The target was an ESX-1 secretion-associated protein from Gryllotalpicola.

Target sequence: MTEEDGPRGIVTDADTAYEAIRAINHATIWSGGIPAPTIYSVLGNLKTAIGFGTEQALGQLADRLVDSLDEYDVIEDSGGNPAESVAAAVDHLRAAAALAGQIGNHVSAAQNAIAGQGHRGRIDAGRS

Starting antibody Fv, numbered sequentially along each chain: VH: EVKLLESGPGLVQPSQTLSLTCTVSGFSLTKNEVSWVRQPPGKGLEWIAAIDEDGNAYYNSALKSRLSINRDTSKSQVFLKMNSLQTEDTAIYFCTRFDAFEPLDYWGPGTMVTVSS VL: DIQMTQSPPSLSASLGDKVTITCQASQDVYIAVAWYQQKPGKAPRQLIRYASELVLGTPSRFSGSGSGRDFSFSISNVASEDIASYYCLQIYRGLTFGAGTKLEIK

Structure prediction before any mutation:
């Protein structure tokens, strides 16, 4: 992976994650009830995508941001100290990573709670 | 540059059917949702209908029986029809782009519809 | 359906004041609330998404807060260009606007 492909490729990957969550929100704003087998499948992907996988990704991004101080001629508009700005961002990224781990734990527990549930079709919306 | 533009009849009589067109540019109807929002004179905003990127229609529950929303993606147009018009349907009708992360971020200028005998 | 109860319906402020507008949802909408400014004769303009996040181009004197059912929108250091009606919108289940608040400047 070249520097040009890496940073540009990662931005596109973040855009894809953005669009996937946007699509879920679009669908669920308009939907009625969603049965457990469908929620189970969604939660299975989300516990990794927004939970444990994001925990790893945020930690790695924090580390790569630290690494950049030694690899680029970094400047700031106000003449500030880039190392202090990076340290502040890293503190927040590592806190966010820990929260993503907690998201993974809770989404996994939610998925497990409905793992044995199914359904026999819709109840007639006309009340009979 | 994202733009939306409404067009409609202006004046209509009670019991007639309203037909409105929203022409969009700068985005694709197959990748974006469009909503209609109306505003009676001196009153607030009311969401009335939407069409999503797959062509599914959604309606304000109070108005659903009188509404139909459709589109022609090749012409970049969204169409709203409202049956059985009453004077209470007098309003400015806006079309606007819906996005769950930037809800109703771009609006047309609106078109005034007056329902009067 | 989710109702959004917005108050006050109108208010009058002096230049430089801080004003606050509230919206209450009839059920939990988490942070799925946006705020709009509508100047007379114009289409609405989005100012805030997710209860508190200013959209690009929103002056920093605007702010929003809240979660669940109770939301606030504030303008600090009110300016003459802030004469408008303001609306909250929930997008958690369908779309519902608050009734709006007219802001006048003395």
């Amino acid at each position: 992976m070249t520097e040009e492909d890496g940073p540009r490729g990662i931005v596109t990957d973040a855009d894809t994650a953005y669009e996937a969550i946007r699509a879920i929100n679009h669908a669920t704003i308009w939907s009625g009830g969603i049965p457990a087998p469908t929620i189970y499948s969604v939660l299975g992907n989300l516990k990794t995508a927004i939970g444990f996988g994001t925990e790893q990704a945020l930690g790695q991004l924090a580390d790569r941001l630290v690494d950049s101080l030694d690899e680029y001629d970094v400047i700031e508009d106000s003449g500030g100290n880039p190392a202090e700005s990076v340290a502040a961002a890293v503190d927040h990224l590592r806190a966010a990573a820990a929260l993503a781990g907690q998201i993974g734990n809770h989404v996994s527990a939610a998925q497990n709670a409905i793992a044995g549930q199914g359904h026999r079709g819709r109840i007639d919306a006309g009340r009979s | 540059e994202v733009k939306l533009l409404e067009s409609g009849p202006g004046l209509v009589q009670p019991s007639q059917t309203l037909s409105l067109t929203c022409t969009v540019s700068g985005f694709s109807l197959t990748k974006n949702e469009v909503s209609w929002v109306r505003q009676p004179p001196g009153k607030g905003l009311e969401w009335i209908a939407a069409i999503d990127e797959d062509g599914n229609a959604y309606y304000n529950s109070a108005l659903k029986s009188r509404l139909s929303i459709n589109r022609d993606t090749s012409k970049s147009q969204v169409f709203l029809k409202m049956n059985s018009l009453q004077t209470e349907d007098t309003a400015i009708y806006f079309c606007t782009r819906f996005d769950a992360f930037e809800p109703l971020d771009y609006w047309g200028p609106g078109t005034m519809v007056t329902v009067s005998s | 359906d989710i109702q959004m109860t917005q108050s006050p319906p109108s208010l009058s402020a002096s230049l430089g004041d801080k004003v606050t507008i509230t919206c209450q949802a009839s059920q939990d909408v988490y942070i799925a609330v946006a705020w709009y400014q509508q100047k007379p004769g114009k289409a609405p303009r989005q100012l805030i998404r997710y209860a508190s996040e200013l959209v690009l181009g929103t002056p920093s004197r605007f702010s929003g807060s809240g979660s669940g059912r109770d939301f606030s929108f504030s303008i600090s250091n009110v300016a003459s260009e802030d004469i408008a009606s303001y609306y909250c919108l929930q997008i958690y289940r369908g779309l519902t606007f608050g009734a709006g608040t007219k802001l006048e400047i003395k």

All structures and outcomes here came from computational predictions of the interface, not from measurements.

The first trial, heavy F98N + D99N, was predicted to be harmful. In CDR-H3, heavy F98 had packed against target H26 and I29, while heavy D99 formed a salt bridge with target R22. The variant could not be placed reliably, perhaps because the asparagines supplied neither an aromatic surface nor a negative charge.

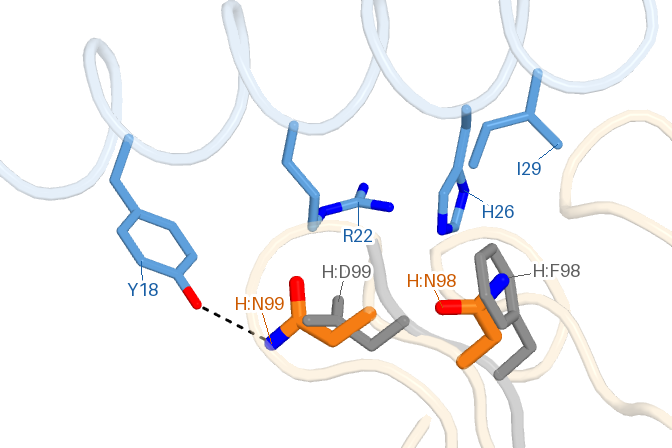
Heavy F98N + D99N near target R22, H26 and I29, with old side chains in gray, new ones in orange and target residues in blue. Throughout, dashed lines are the polar contacts of just the one model drawn; the text counts only contacts that most of the models share.

Heavy E33R + E53T + Y58F came out as harmless, with no real predicted gain. In CDR-H1, heavy E33 had hydrogen-bonded to target H26 and W30. Arginine kept only the H26 bond and brought a like charge near target R22. In CDR-H2, heavy T53 lost a faint contact with H26, and heavy F58 lay against W30 as tyrosine had. Heavy F98 also gained contact with W30, possibly offsetting the losses. The starting design remained the incumbent.

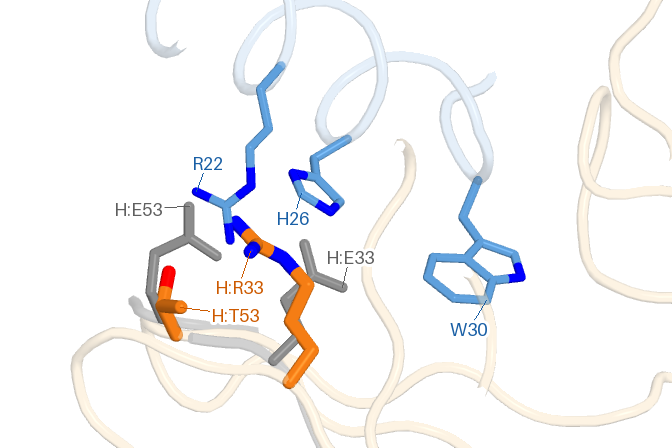
Heavy E33R + E53T with target R22, H26 and W30.

Heavy Y58H + light A51G + light G94N was predicted to be helpful and became the incumbent. Light N94, in CDR-L3, kept glycine's backbone hydrogen bond to target I29 and added packing against target W30, which heavy H58 also still contacted. Heavy N32 gained a hydrogen bond to target R22, while light position 51 had no stable contact before or after. Fuller coverage of W30 may have helped, though no single replacement could be credited.

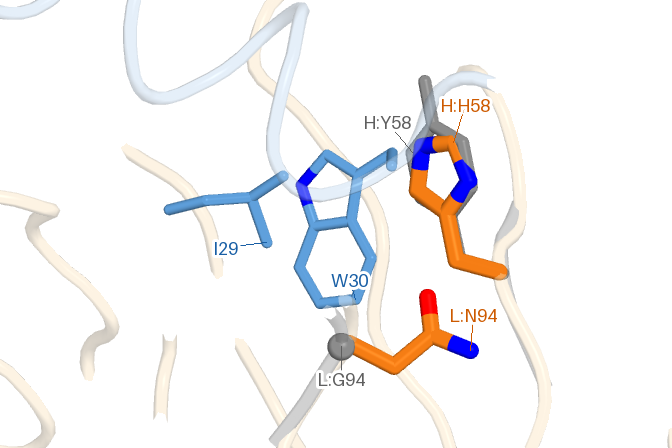
Light G94N + heavy Y58H with target I29 and W30.

For heavy D99H + A100L + F101V, the prediction was very harmful. Heavy A100 had sat against target N25, with a backbone hydrogen bond to target H26, and heavy F101 had covered target Y18, I21 and R22. No dependable pose emerged. Crowding by leucine, poorer coverage by valine and the loss of heavy D99's charge were all possible causes.

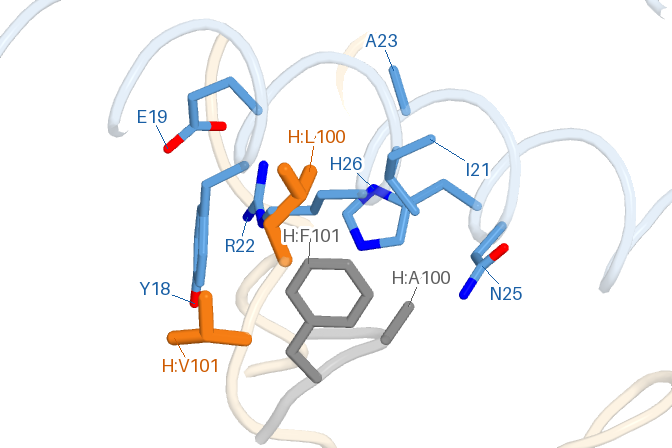
Heavy A100L + F101V laid onto the earlier design's pose, near target Y18, I21, R22, N25 and H26.

Heavy D99T + F101R was predicted to do substantial harm, and its placement was uncertain. Threonine could not form a salt bridge with target R22, and arginine would have put a positive charge beside it, where a nonpolar ring had been.

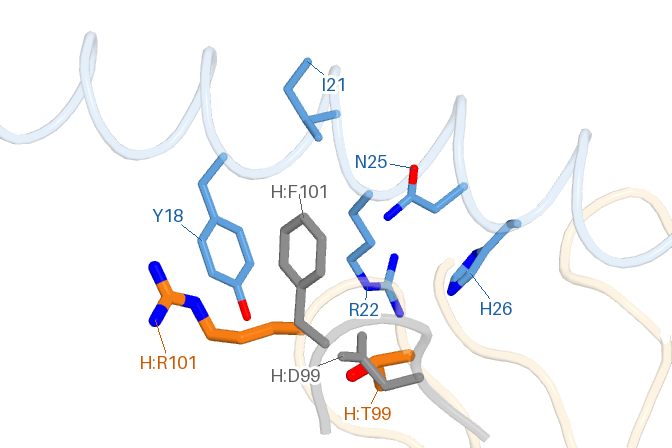
Heavy D99T + F101R laid onto the earlier design's pose, near target Y18, I21 and R22.

The trial of heavy E33L + F98I + F101S proved very harmful in the prediction. It removed the side chain that hydrogen-bonded to target H26 and W30, the ring against target I29 and the ring over target Y18, I21 and R22. With no trustworthy pose, the loss could not be divided among them.

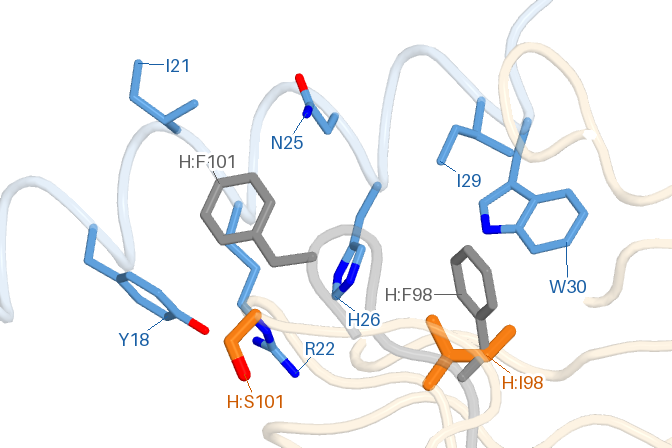
Heavy F98I + F101S laid onto the earlier design's pose, near target Y18, I21, R22 and I29.

Heavy E53L + F98W + F101Y was predicted to be severely harmful, leaving the binding mode unresolved. In the incumbent, heavy E53 hydrogen-bonded to target H26, which leucine's side chain could not do. Both CDR-H3 positions stayed aromatic, but the larger side chains may have fitted poorly against target I29 and the patch around target Y18.

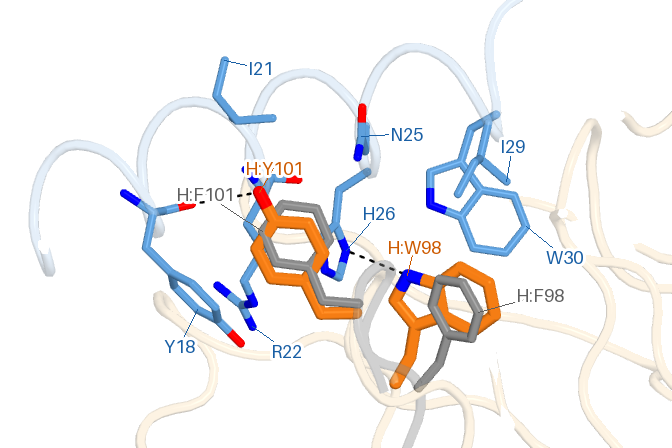
Heavy F98W + F101Y near target Y18, I21, R22 and I29.

With heavy H58Y + heavy F101L + light R93S, the predicted harm was large and no convincing complex formed. The first replacement restored a tyrosine that had already packed against target W30 in the starting design. Suspicion therefore fell more on the other two, which removed heavy F101's ring and the arginine that hydrogen-bonded to the backbone of target S31.

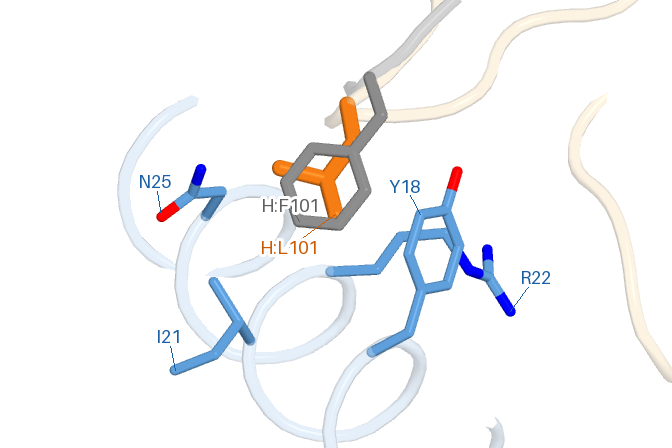
Heavy F101L near target Y18, I21, R22 and N25.

Heavy D99E + heavy F101L + light N94D was predicted to be very harmful. Glutamate preserved the charge facing target R22 but lengthened its reach, leucine lacked phenylalanine's flat face, and aspartate added a charge next to target I29 and W30. The pose was too uncertain to show which mattered.

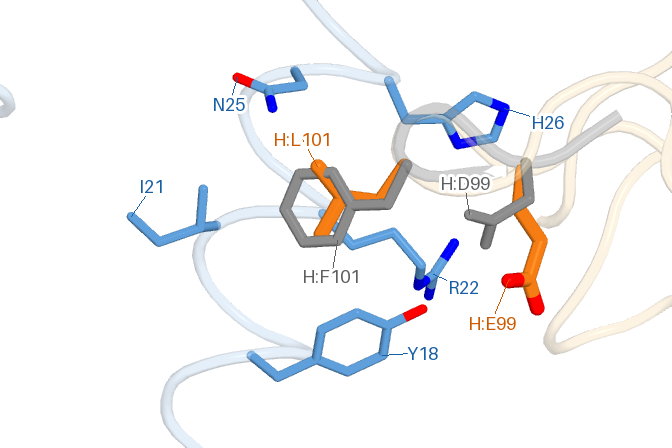
Heavy D99E + F101L near target Y18, I21 and R22.

The prediction for heavy D99L + F101M was strongly harmful, with no reliable docking. Both new side chains were hydrophobic, which suggested that greasiness alone could not replace a salt bridge to target R22 and a rigid ring across target Y18 and I21.

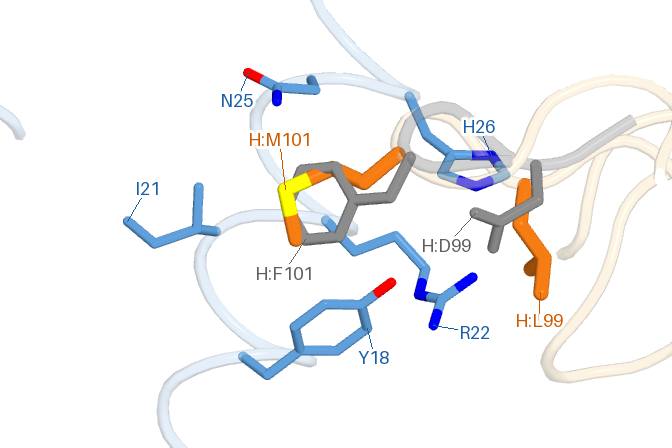
Heavy D99L + F101M near target Y18, I21 and R22.

Heavy D52E + F98H was also predicted to be very harmful. Heavy D52, in CDR-H2, had only grazed target W30, while heavy F98 had rested on target I29. A smaller, more polar ring may have suited that isoleucine poorly, but without a credible pose the longer acid could not be ruled out.

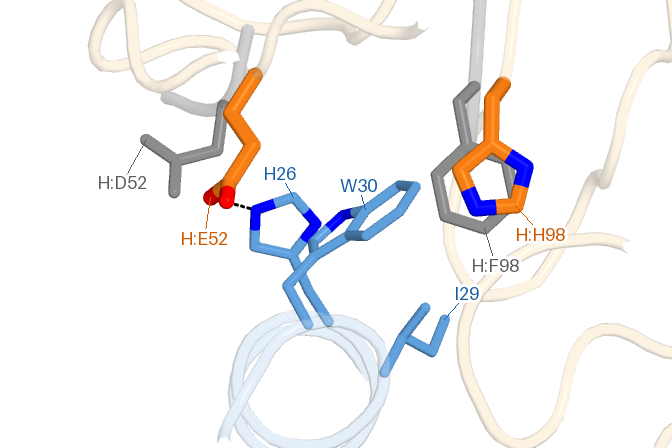
Heavy D52E + F98H near target H26, I29 and W30.

Heavy A100L + light R93G came out as markedly harmful, its modelled position unsettled. Heavy A100's backbone lay close enough to bond to target H26, so there may have been little room for leucine. Glycine gave up light R93's bond to target S31 and could have loosened CDR-L3.

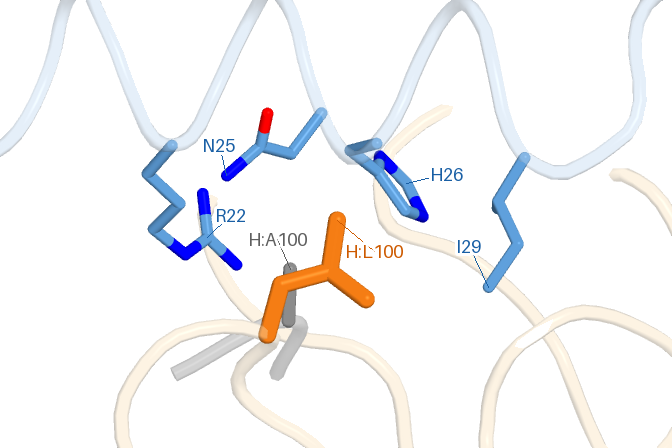
Heavy A100L near target R22, N25, H26 and I29.

Heavy E33I + light R93Q was predicted to be helpful, and both replacements passed into the new incumbent. Heavy I33 traded glutamate's hydrogen bonds for packing against both target H26 and W30. Light Q93 lost the bond to target S31 and only brushed target I29, while light N94 gained a hydrogen bond to W30. Plausibly, isoleucine fitted against the two rings while asparagine took over the polar role, although the replacements were not tested separately.

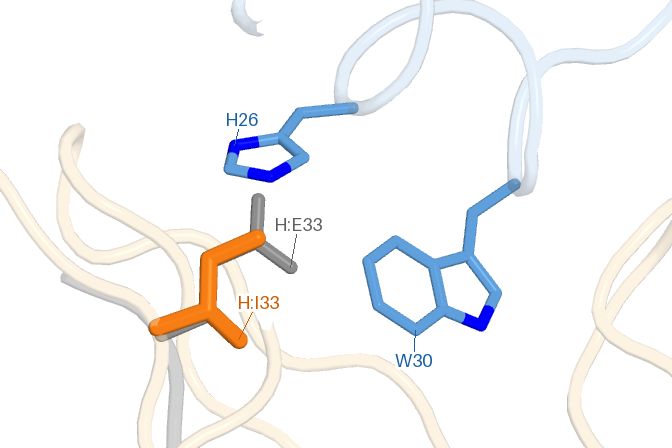
Heavy E33I with target H26 and W30.

For heavy I33F + heavy F101R + light L95A, the predicted effect was very harmful, and no pose could be trusted. Heavy I33 and light L95 had both packed against target W30, so enlarging one and trimming the other may have spoiled that fit. Arginine again replaced the ring beside target R22.

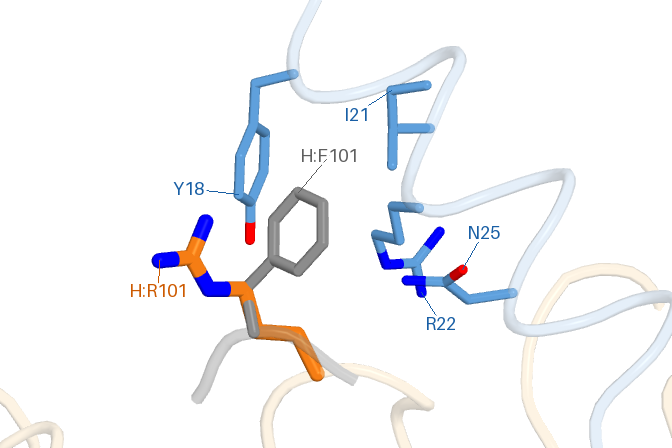
Heavy F101R near target Y18, I21, R22 and N25.

Heavy L104F + light Y92F + light Q93R was predicted to be helpful and was kept. The contacts did not explain why. Heavy position 104, in CDR-H3, made no lasting contact as either residue, and light positions 92 and 93 only skimmed target I29 before and after.

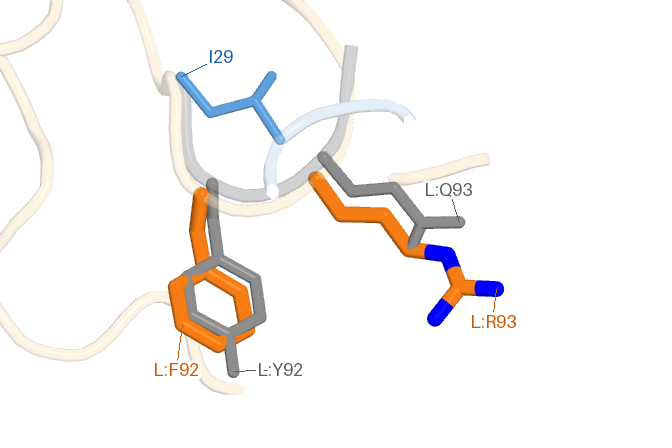
Light Y92F + Q93R with target I29.

That last incumbent was the best design overall, with a confidently modelled interface and a large predicted improvement over the start. It carried heavy E33I + Y58H + L104F and light A51G + Y92F + G94N, with light position 93 back to arginine.

Final sequences: VH: EVKLLESGPGLVQPSQTLSLTCTVSGFSLTKNIVSWVRQPPGKGLEWIAAIDEDGNAHYNSALKSRLSINRDTSKSQVFLKMNSLQTEDTAIYFCTRFDAFEPFDYWGPGTMVTVSS VL: DIQMTQSPPSLSASLGDKVTITCQASQDVYIAVAWYQQKPGKAPRQLIRYGSELVLGTPSRFSGSGSGRDFSFSISNVASEDIASYYCLQIFRNLTFGAGTKLEIK

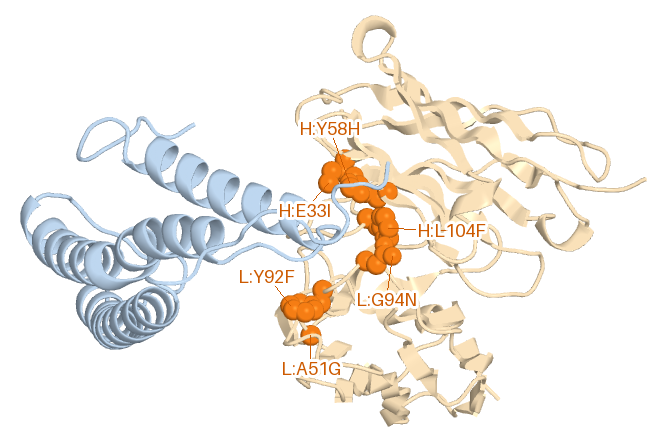
The final complex, with the target in pale blue, the binder in pale orange and side chains that differ from the start as orange spheres.

The predictions favored a binder that covered the target's helical face from Y18 to I29 and enclosed W30 in the following loop. In CDR-H3, they favored heavy F98 against target I29 and W30, heavy D99 paired with target R22, a small heavy A100 with its backbone bonded to target H26, and heavy F101 across target Y18, I21 and R22. Every trial that altered one of these four fared worse, even with conservative replacements, though each changed other positions too.

Target R22 drew acidic and polar partners, ending with a second salt bridge from heavy E53 and hydrogen bonds from heavy N32 and the backbone of heavy K31. Target W30 was best served by close packing from heavy I33, W47, A50 and H58 and light L95, with light N94 hydrogen-bonding to both W30 and the backbone of target I29. On these predictions, the changes to avoid were removing the acid at heavy 99, adding bulk at heavy 100 and replacing either phenylalanine at heavy 98 or 101.